Client: My target is glutaredoxin: MIEIYGIPKEAYHCYGCISAMKLLDDLGIPYTLKPVFKQVGVDIIPDRDMIEELAGRLNSKSLRFVYPQIFINNEHIGGYKELRAIYDY

My starting binder is this nanobody: QVQLVESGGGLVQPGGSLRLSCAASGFTGSIDKLAWFRQAPGKEREGVSWLNVETGRPTYVDSVKDRFTISRHNANNTVYLQMNMLKPEDTAIYYCAAYLFERRSFSFVLDFYWGQGTQVTVSS

Structure prediction before any mutation:
Amino acid sequence: MIEIYGIPKEAYHCYGCISAMKLLDDLGIPYTLKPVFKQVGVDIIPDRDMIEELAGRLNSKSLRFVYPQIFINNEHIGGYKELRAIYDY
Amino acid sequence: QVQLVESGGGLVQPGGSLRLSCAASGFTGSIDKLAWFRQAPGKEREGVSWLNVETGRPTYVDSVKDRFTISRHNANNTVYLQMNMLKPEDTAIYYCAAYLFERRSFSFVLDFYWGQGTQVTVSS
């Protein structure tokens, strides 16, 4: 089970988020995107509830994170670089 | 230290007005958006209004459109919410928020801050 906390491209262009999803899509590996922005009216704003969920999983006092943040079977592995090291070899 | 300090809340009669202020300080990067959120008792926190700092474009949720005005004073990162024609449904704790964005080669940094909130009560 792979979970990606990331930024939907409609909000901001997150190269690492896009690359992680493309890598897994190309390999046919399922994952859940957990977007840290949500739609409010015609705009997209940070999803504090999702960001606090991530903070809880990382045991972090801060809501400042680098994205993407990736979990495999509930284990935090890091971002795109770490995912690529696992699957692109 | 990043600080967001709200003020201007209080008790007001229906149809009345309040002006909320949020003083933002201690930021080391460029602020992308300044925003107001609110949370009524027993309800989820919801966005009210936000301001794109680069363009100056304001955005409002439908329930406050034409009654509330978000503004910013002279690039000093003080944001205001002018609330007119207040209704009992506007009763909530109002929070100021700021978003900072940094793109990197393989990652994206999002910094997100809330104030402590200021109570607005609209009651006869």

Where do they meet?

Consultant: The structures and binding outcomes here are all computed, not measured. The binder's CDR3 runs from the target's Tyr12 to Cys14 loop along its Arg64 to Tyr67 strand. CDR2 meets target Asp43 and Ile45, and the framework reaches target Arg48. Numbering is sequential along each chain, with no antibody scheme.

Client: Binder Phe101 rests against target Tyr12. What does Phe101Leu do?

Consultant: Predicted binding is about the same, so Phe101 stays. Leucine still reaches Tyr12, suggesting that this contact needs no aromatic ring.

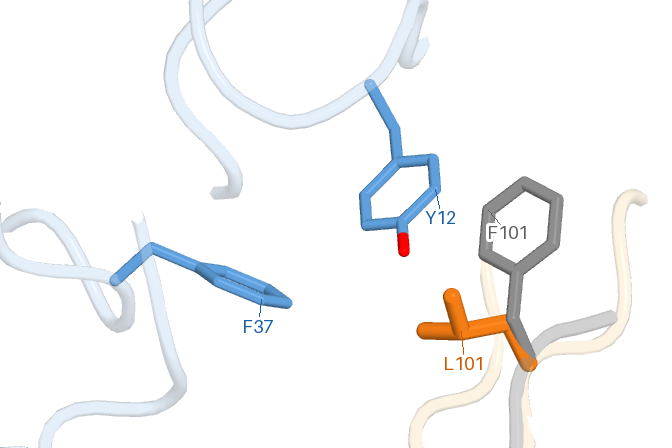
Phe101Leu beside target Tyr12 and Phe37, with the old side chain gray, the new one orange and target residues blue. The close-ups each come from a single predicted structure, whose polar contacts are dashed; only those that persist from model to model count as bonds in the text.

Client: Binder Thr59 hydrogen-bonds to target Asp43. Binder Phe108 touches target Ile7, Cys14 and Tyr67, pairing backbones with Tyr67. What about Thr59Tyr with Phe108Tyr?

Consultant: The design scores below the starting one and is dropped. It has no reliably modelled position on the target, and the edits' effects cannot be separated.

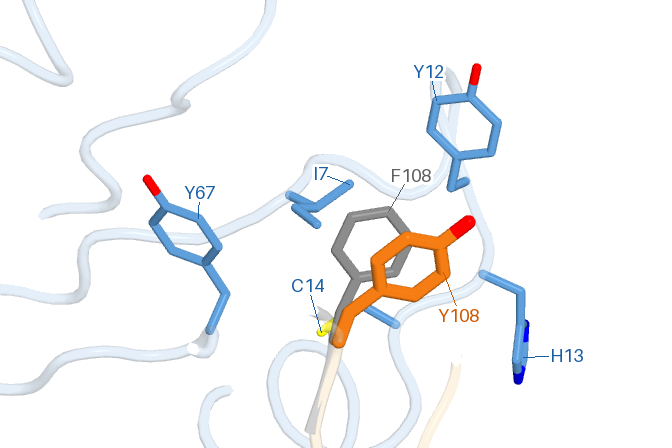
Phe108Tyr near target Ile7, Cys14 and Tyr67.

Client: And Phe108His alone, in that same patch?

Consultant: That is a predicted loss, so Phe108 stays. The binding arrangement is uncertain, but a smaller, more polar ring may suit these largely nonpolar neighbours less well.

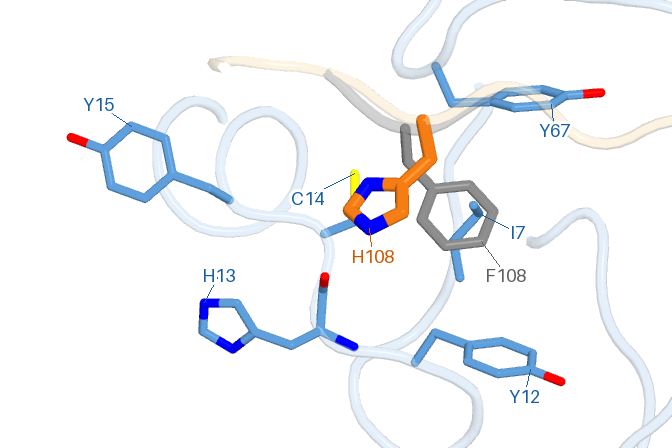
Phe108His among target Ile7, Tyr12, Cys14 and Tyr67.

Client: Binder Ser107 only grazes target Gly16, Val66 and Tyr67. How does Ser107Val fare?

Consultant: It scores about level and is not kept. Valine settles against target Val66 while binder Phe108 loses its packing against Tyr67, so the changes may cancel.

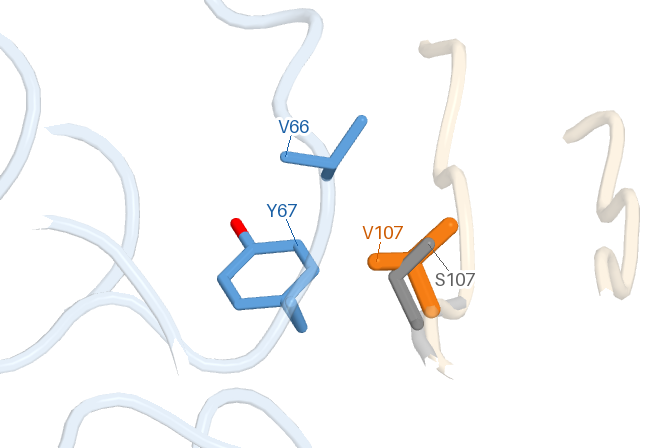
Ser107Val beside target Val66 and Tyr67.

Client: In CDR1, Lys33 brushes target Tyr12, Asp43 and Ile44. In CDR3, Arg103 leans on target His13. What about Lys33Tyr with Arg103His?

Consultant: This design is predicted to bind more tightly and becomes the working design. Tyr33 touches and hydrogen-bonds to target Asp43, while His103 stays against His13 and bonds to its backbone. Binder Tyr99 also gains a hydrogen bond to the backbone of target Ile44. These polar contacts plausibly help, though neither edit can be credited alone.

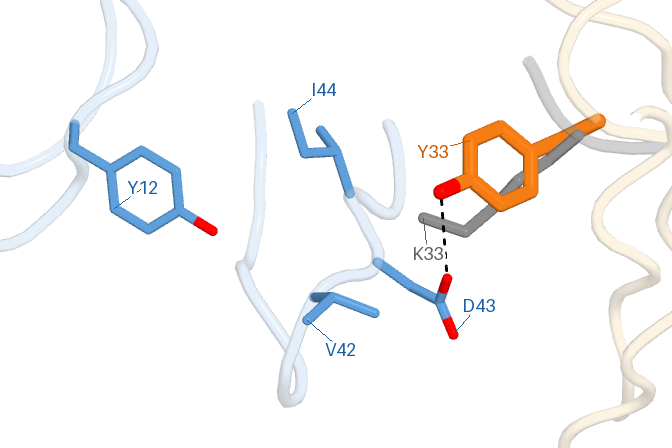
Lys33Tyr near target Tyr12, Asp43 and Ile44.

Client: Binder Phe106 now covers target Tyr15, Gly16, Ser19 and Tyr80, and Phe108 also reaches target Phe37. What follows from Phe106Tyr with Phe108Leu?

Consultant: A predicted loss, so neither is kept. Tyr106 retains only Tyr80. Leu108 keeps the backbone bond and touches target Tyr12 and Cys14, but no longer packs against Ile7, Phe37 or Tyr67. Thinner packing at either position could be responsible.

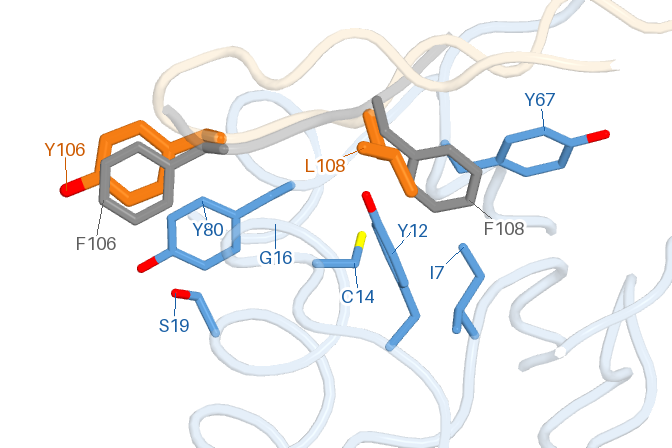
Phe108Leu and Phe106Tyr with target Ile7, Cys14, Tyr67 and Tyr80.

Client: Binder Arg104 sits near target Arg64, another positive charge. Suppose Arg104Lys accompanies Phe108Tyr, at the Cys14 patch?

Consultant: That scores far below the working design and is discarded. No dependable complex emerges. Both designs containing Tyr108 lose, hinting that its hydroxyl is unwelcome, but each carries a second edit.

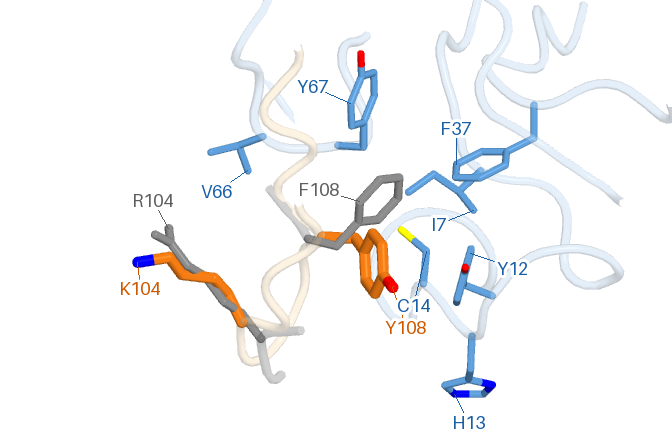
Phe108Tyr and Arg104Lys with target Tyr12, Cys14, Val66 and Tyr67.

Client: Binder Val109 lies against target Arg64 and Val66. Does Val109Ile matter?

Consultant: The prediction hardly moves, and Val109 stays. Isoleucine touches the same residues, so its extra carbon seems to add little.

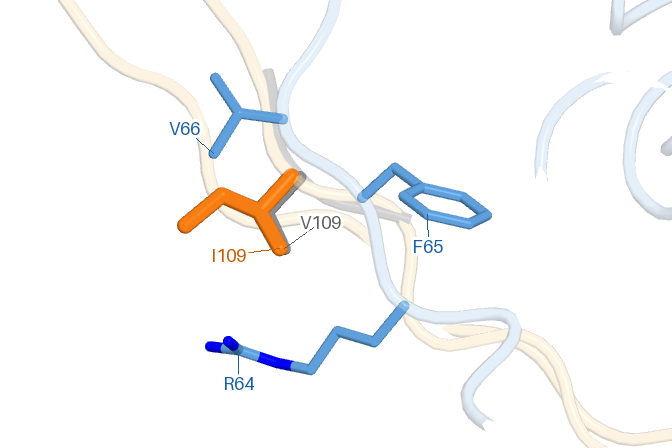
Val109Ile along target Arg64, Phe65 and Val66.

Client: In CDR2, Trp50 covers target Val40, Asp43 and Ile45, hydrogen-bonding to Asp43. What about Trp50His, plus Phe108Val at the Cys14 patch?

Consultant: The pair scores about even with the working design and is not adopted. His50 keeps the Asp43 bond and Ile45 contact. Val108 touches target Ile7, Tyr12 and Cys14 and preserves the backbone pairing. Contacts elsewhere come and go, so this says little about either edit alone.

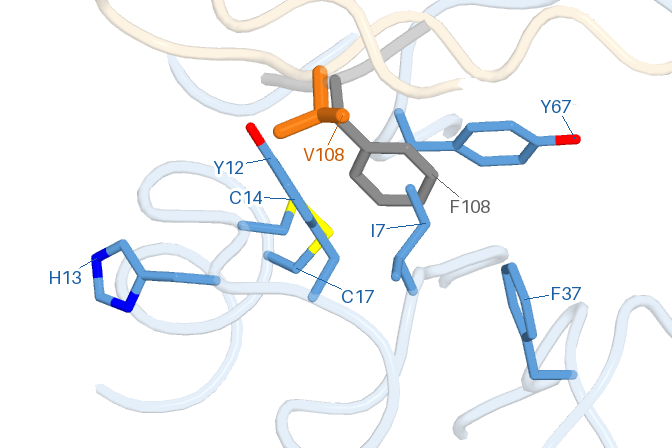
Phe108Val with target Ile7, Tyr12, Cys14 and Tyr67.

Client: What if Phe108Lys replaces the ring lying against target Ile7, Cys14, Phe37 and Tyr67?

Consultant: The design is predicted to bind far more weakly and is set aside. Its placement is unresolved, but burying a charge among nonpolar groups is probably costly.

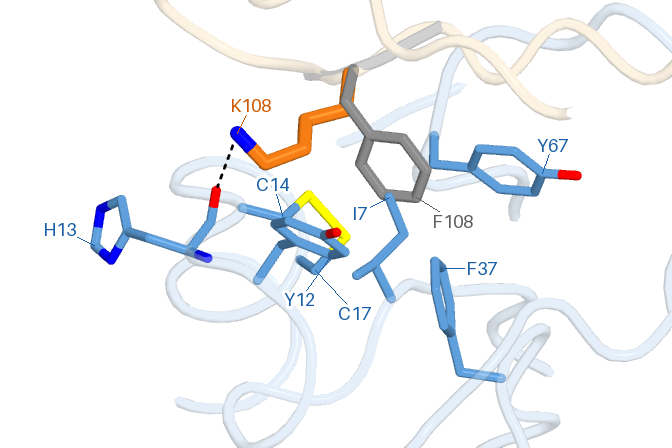
Phe108Lys among target Ile7, Cys14, Phe37 and Tyr67.

Client: In CDR3, Tyr99 touches target Pro46 and bonds to the Ile44 backbone. How does Tyr99Met do?

Consultant: It scores below the working design, which stands. Methionine keeps Pro46 but loses the hydrogen bond, and binder Tyr33 lets go of target Asp43. A flexible chain may brace this spot poorly.

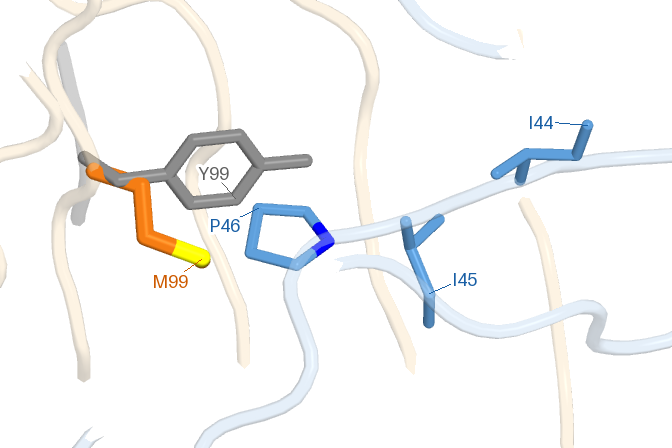
Tyr99Met beside target Ile44, Ile45 and Pro46.

Client: And Tyr99Ile, starting from those same contacts?

Consultant: A large predicted gain, and Ile99 joins the working design. It too keeps Pro46 and loses the hydrogen bond, so that bond is evidently dispensable. Binder Tyr33 shifts from target Asp43 to Pro46, and binder Arg57 packs against Asp43. A compact, branched side chain may let its neighbours settle better than tyrosine or methionine does.

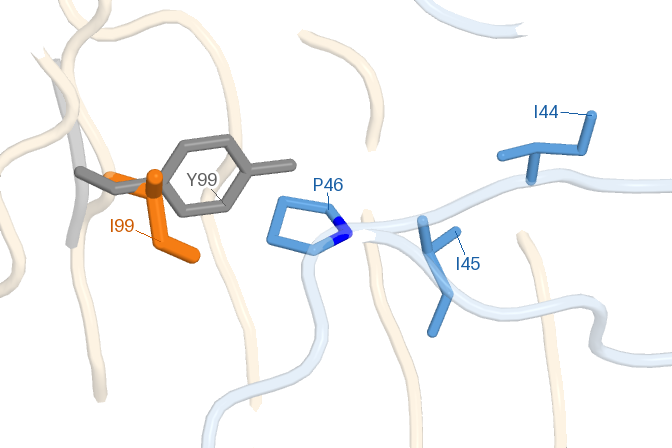
Tyr99Ile beside target Ile44, Ile45 and Pro46.

Client: Binder Phe108 now nestles against target Ile7, Tyr12 and Cys14. What does Phe108Trp give?

Consultant: A large predicted loss, so Phe108 remains. Tryptophan keeps those contacts and adds a hydrogen bond to the backbone of target His13, while binder His103 leaves Tyr12. The contacts do not explain so large a drop, though the bigger ring may strain the fit.

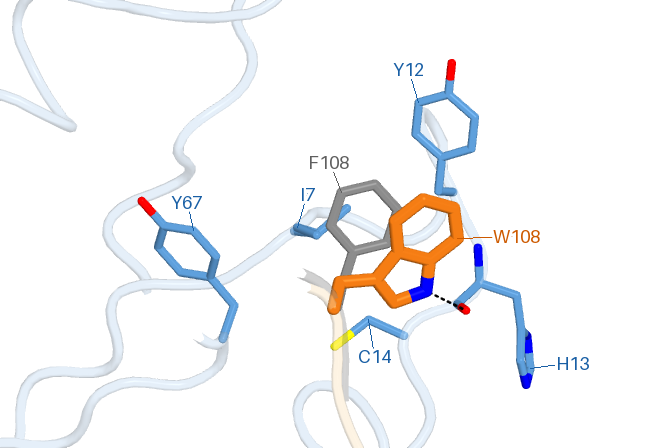
Phe108Trp among target Ile7, Tyr12, His13 and Cys14.

Client: Binder Phe106 now touches target Tyr15 and shares a backbone hydrogen bond with Gly16. What about Phe106Asp?

Consultant: It scores above the working design and is carried forward. The Tyr15 contact goes and the backbone bond stays, so contacts alone offer no explanation. Gly16 lies near the start of a helix, where a negative charge is often favorable, and that may contribute.

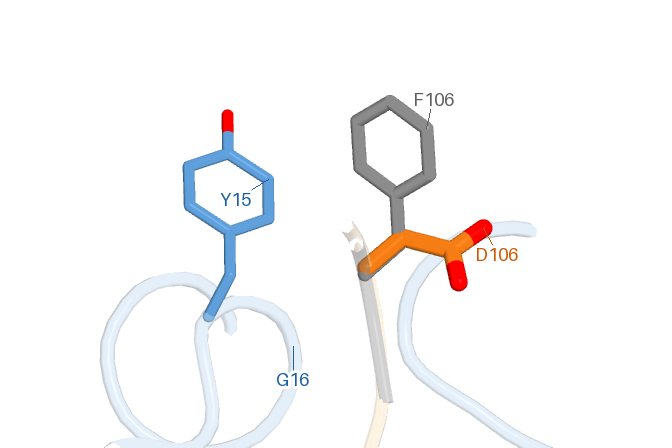
Phe106Asp beside target Tyr15 and Gly16.

Client: In CDR2, Pro58 has only glancing contact with target Asp43. What happens with Pro58Tyr?

Consultant: Predicted binding is much weaker, so proline stays. Tyrosine finds no lasting partner on the target, and neighbouring binder Thr59 loses its packing against target Asp43 and Ile45. Proline's rigid backbone may hold this stretch in shape.

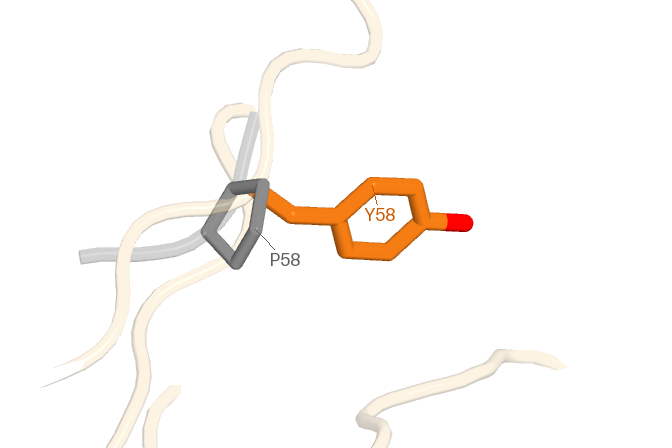
Pro58Tyr, with no target residue near enough to show.

Client: How does Phe108Val fare by itself, replacing the ring against target Ile7, Tyr12 and Cys14?

Consultant: It scores far below the working design and is dropped, with no trustworthy binding geometry. Valine may be too small here. Its neutral showing alongside Trp50His, in an earlier background, suggests that the cost depends on the surrounding residues.

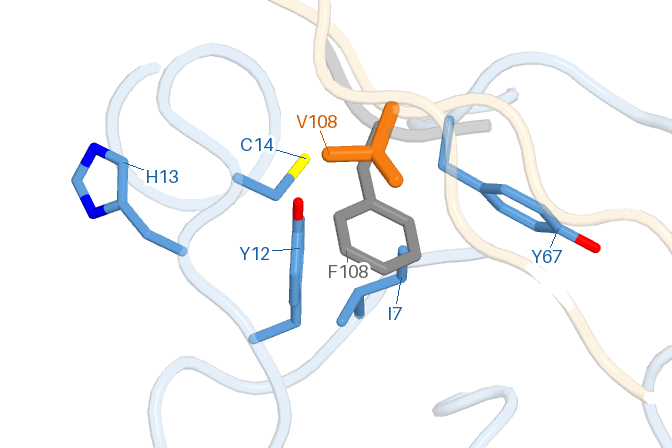
Phe108Val near target Ile7, Tyr12 and Cys14.

Client: Binder Glu102 forms a salt bridge with target Arg64, which also lies near binder Arg104. What about Glu102Asp with Arg104Asn?

Consultant: Together they bring a large predicted loss, and neither is kept. Neither new residue holds a steady contact with the target. The shorter aspartate may miss Arg64, outweighing any relief from repulsion, but the edits are not isolated.

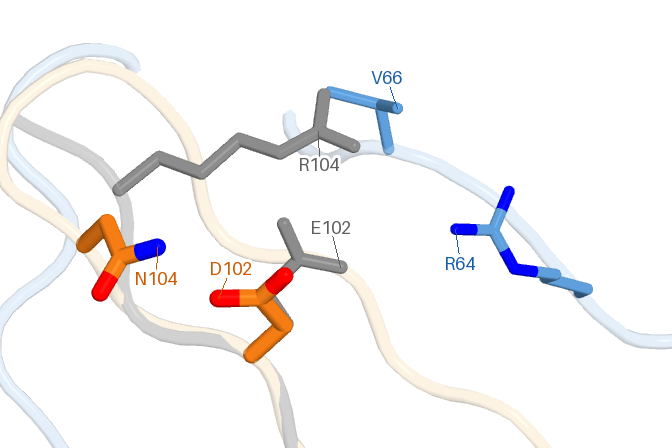
Arg104Asn and Glu102Asp near target Arg64 and Val66.

Client: Late in CDR3, Phe112 lies against target Arg48 and Leu63. What does Phe112Leu do?

Consultant: The design is predicted to bind much more weakly, so Phe112 stays. The complex is too uncertain to read contacts from, but leucine may lack the flat face needed against arginine.

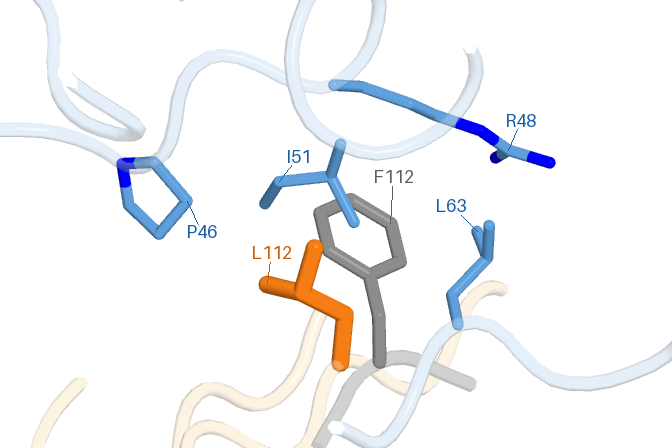
Phe112Leu among target Pro46, Arg48, Ile51 and Leu63.

Client: Binder Asp111 touches target Arg64 and forms a salt bridge with it. And Asp111Ser?

Consultant: That is a predicted gain, and it enters the working design. Serine still touches Arg64 without the salt bridge, and binder Phe112 gains a backbone hydrogen bond with target Leu63. The smaller residue may let the backbones approach, while binder Glu102 still supplies a countercharge.

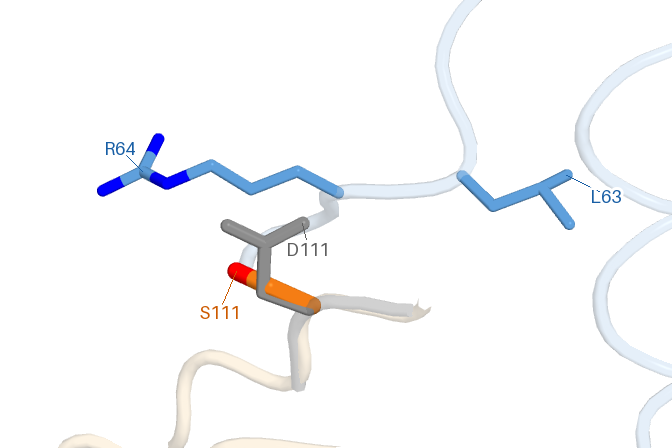
Asp111Ser beside target Leu63 and Arg64.

Client: Which design is best overall?

Consultant: The one carrying Lys33Tyr, Tyr99Ile, Arg103His, Phe106Asp and Asp111Ser. It is predicted to bind far more tightly than the start, with a confidently modelled interface.

Its sequence is: QVQLVESGGGLVQPGGSLRLSCAASGFTGSIDYLAWFRQAPGKEREGVSWLNVETGRPTYVDSVKDRFTISRHNANNTVYLQMNMLKPEDTAIYYCAAILFEHRSDSFVLSFYWGQGTQVTVSS

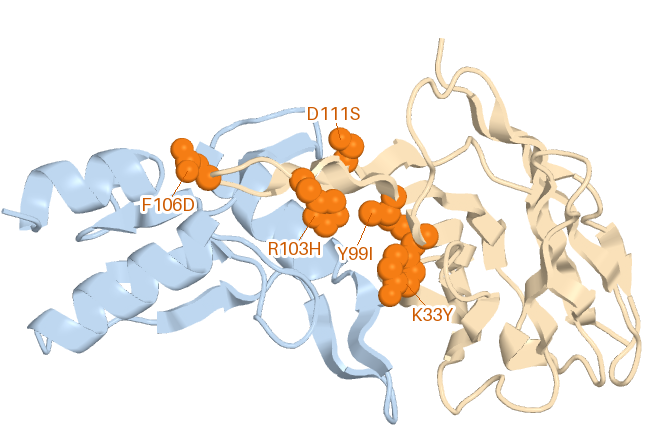
The whole complex, with the target pale blue, the binder pale orange and side chains that differ from the start as orange spheres.

Client: What does this target want from a binder?

Consultant: The predictions favor a CDR3 that bonds backbone to backbone with the target, joining binder positions 106, 108, 110 and 112 to target Gly16, Tyr67, Phe65 and Leu63 respectively. They favor phenylalanine at 108, against target Ile7, Tyr12 and Cys14, and at 112, against target Arg48 and Leu63. They also prefer branched, nonpolar isoleucine at 99, aspartate at 106, small serine at 111, and Tyr33 with His103 as a pair. Binder Trp50, Arg57 and Thr59 cover the target's Val40 to Ile45 stretch, and Glu102 is probably worth keeping opposite target Arg64.

They argue against charged, polar or oversized residues at 108, where shrinking is also risky, and against methionine at 99, leucine at 112 or tyrosine in place of Pro58. Modest nonpolar edits at 101, 107 and 109 change little. Fit appears to matter more than any one side-chain bond, since a design can surrender a hydrogen bond or salt bridge and still be predicted to bind more tightly.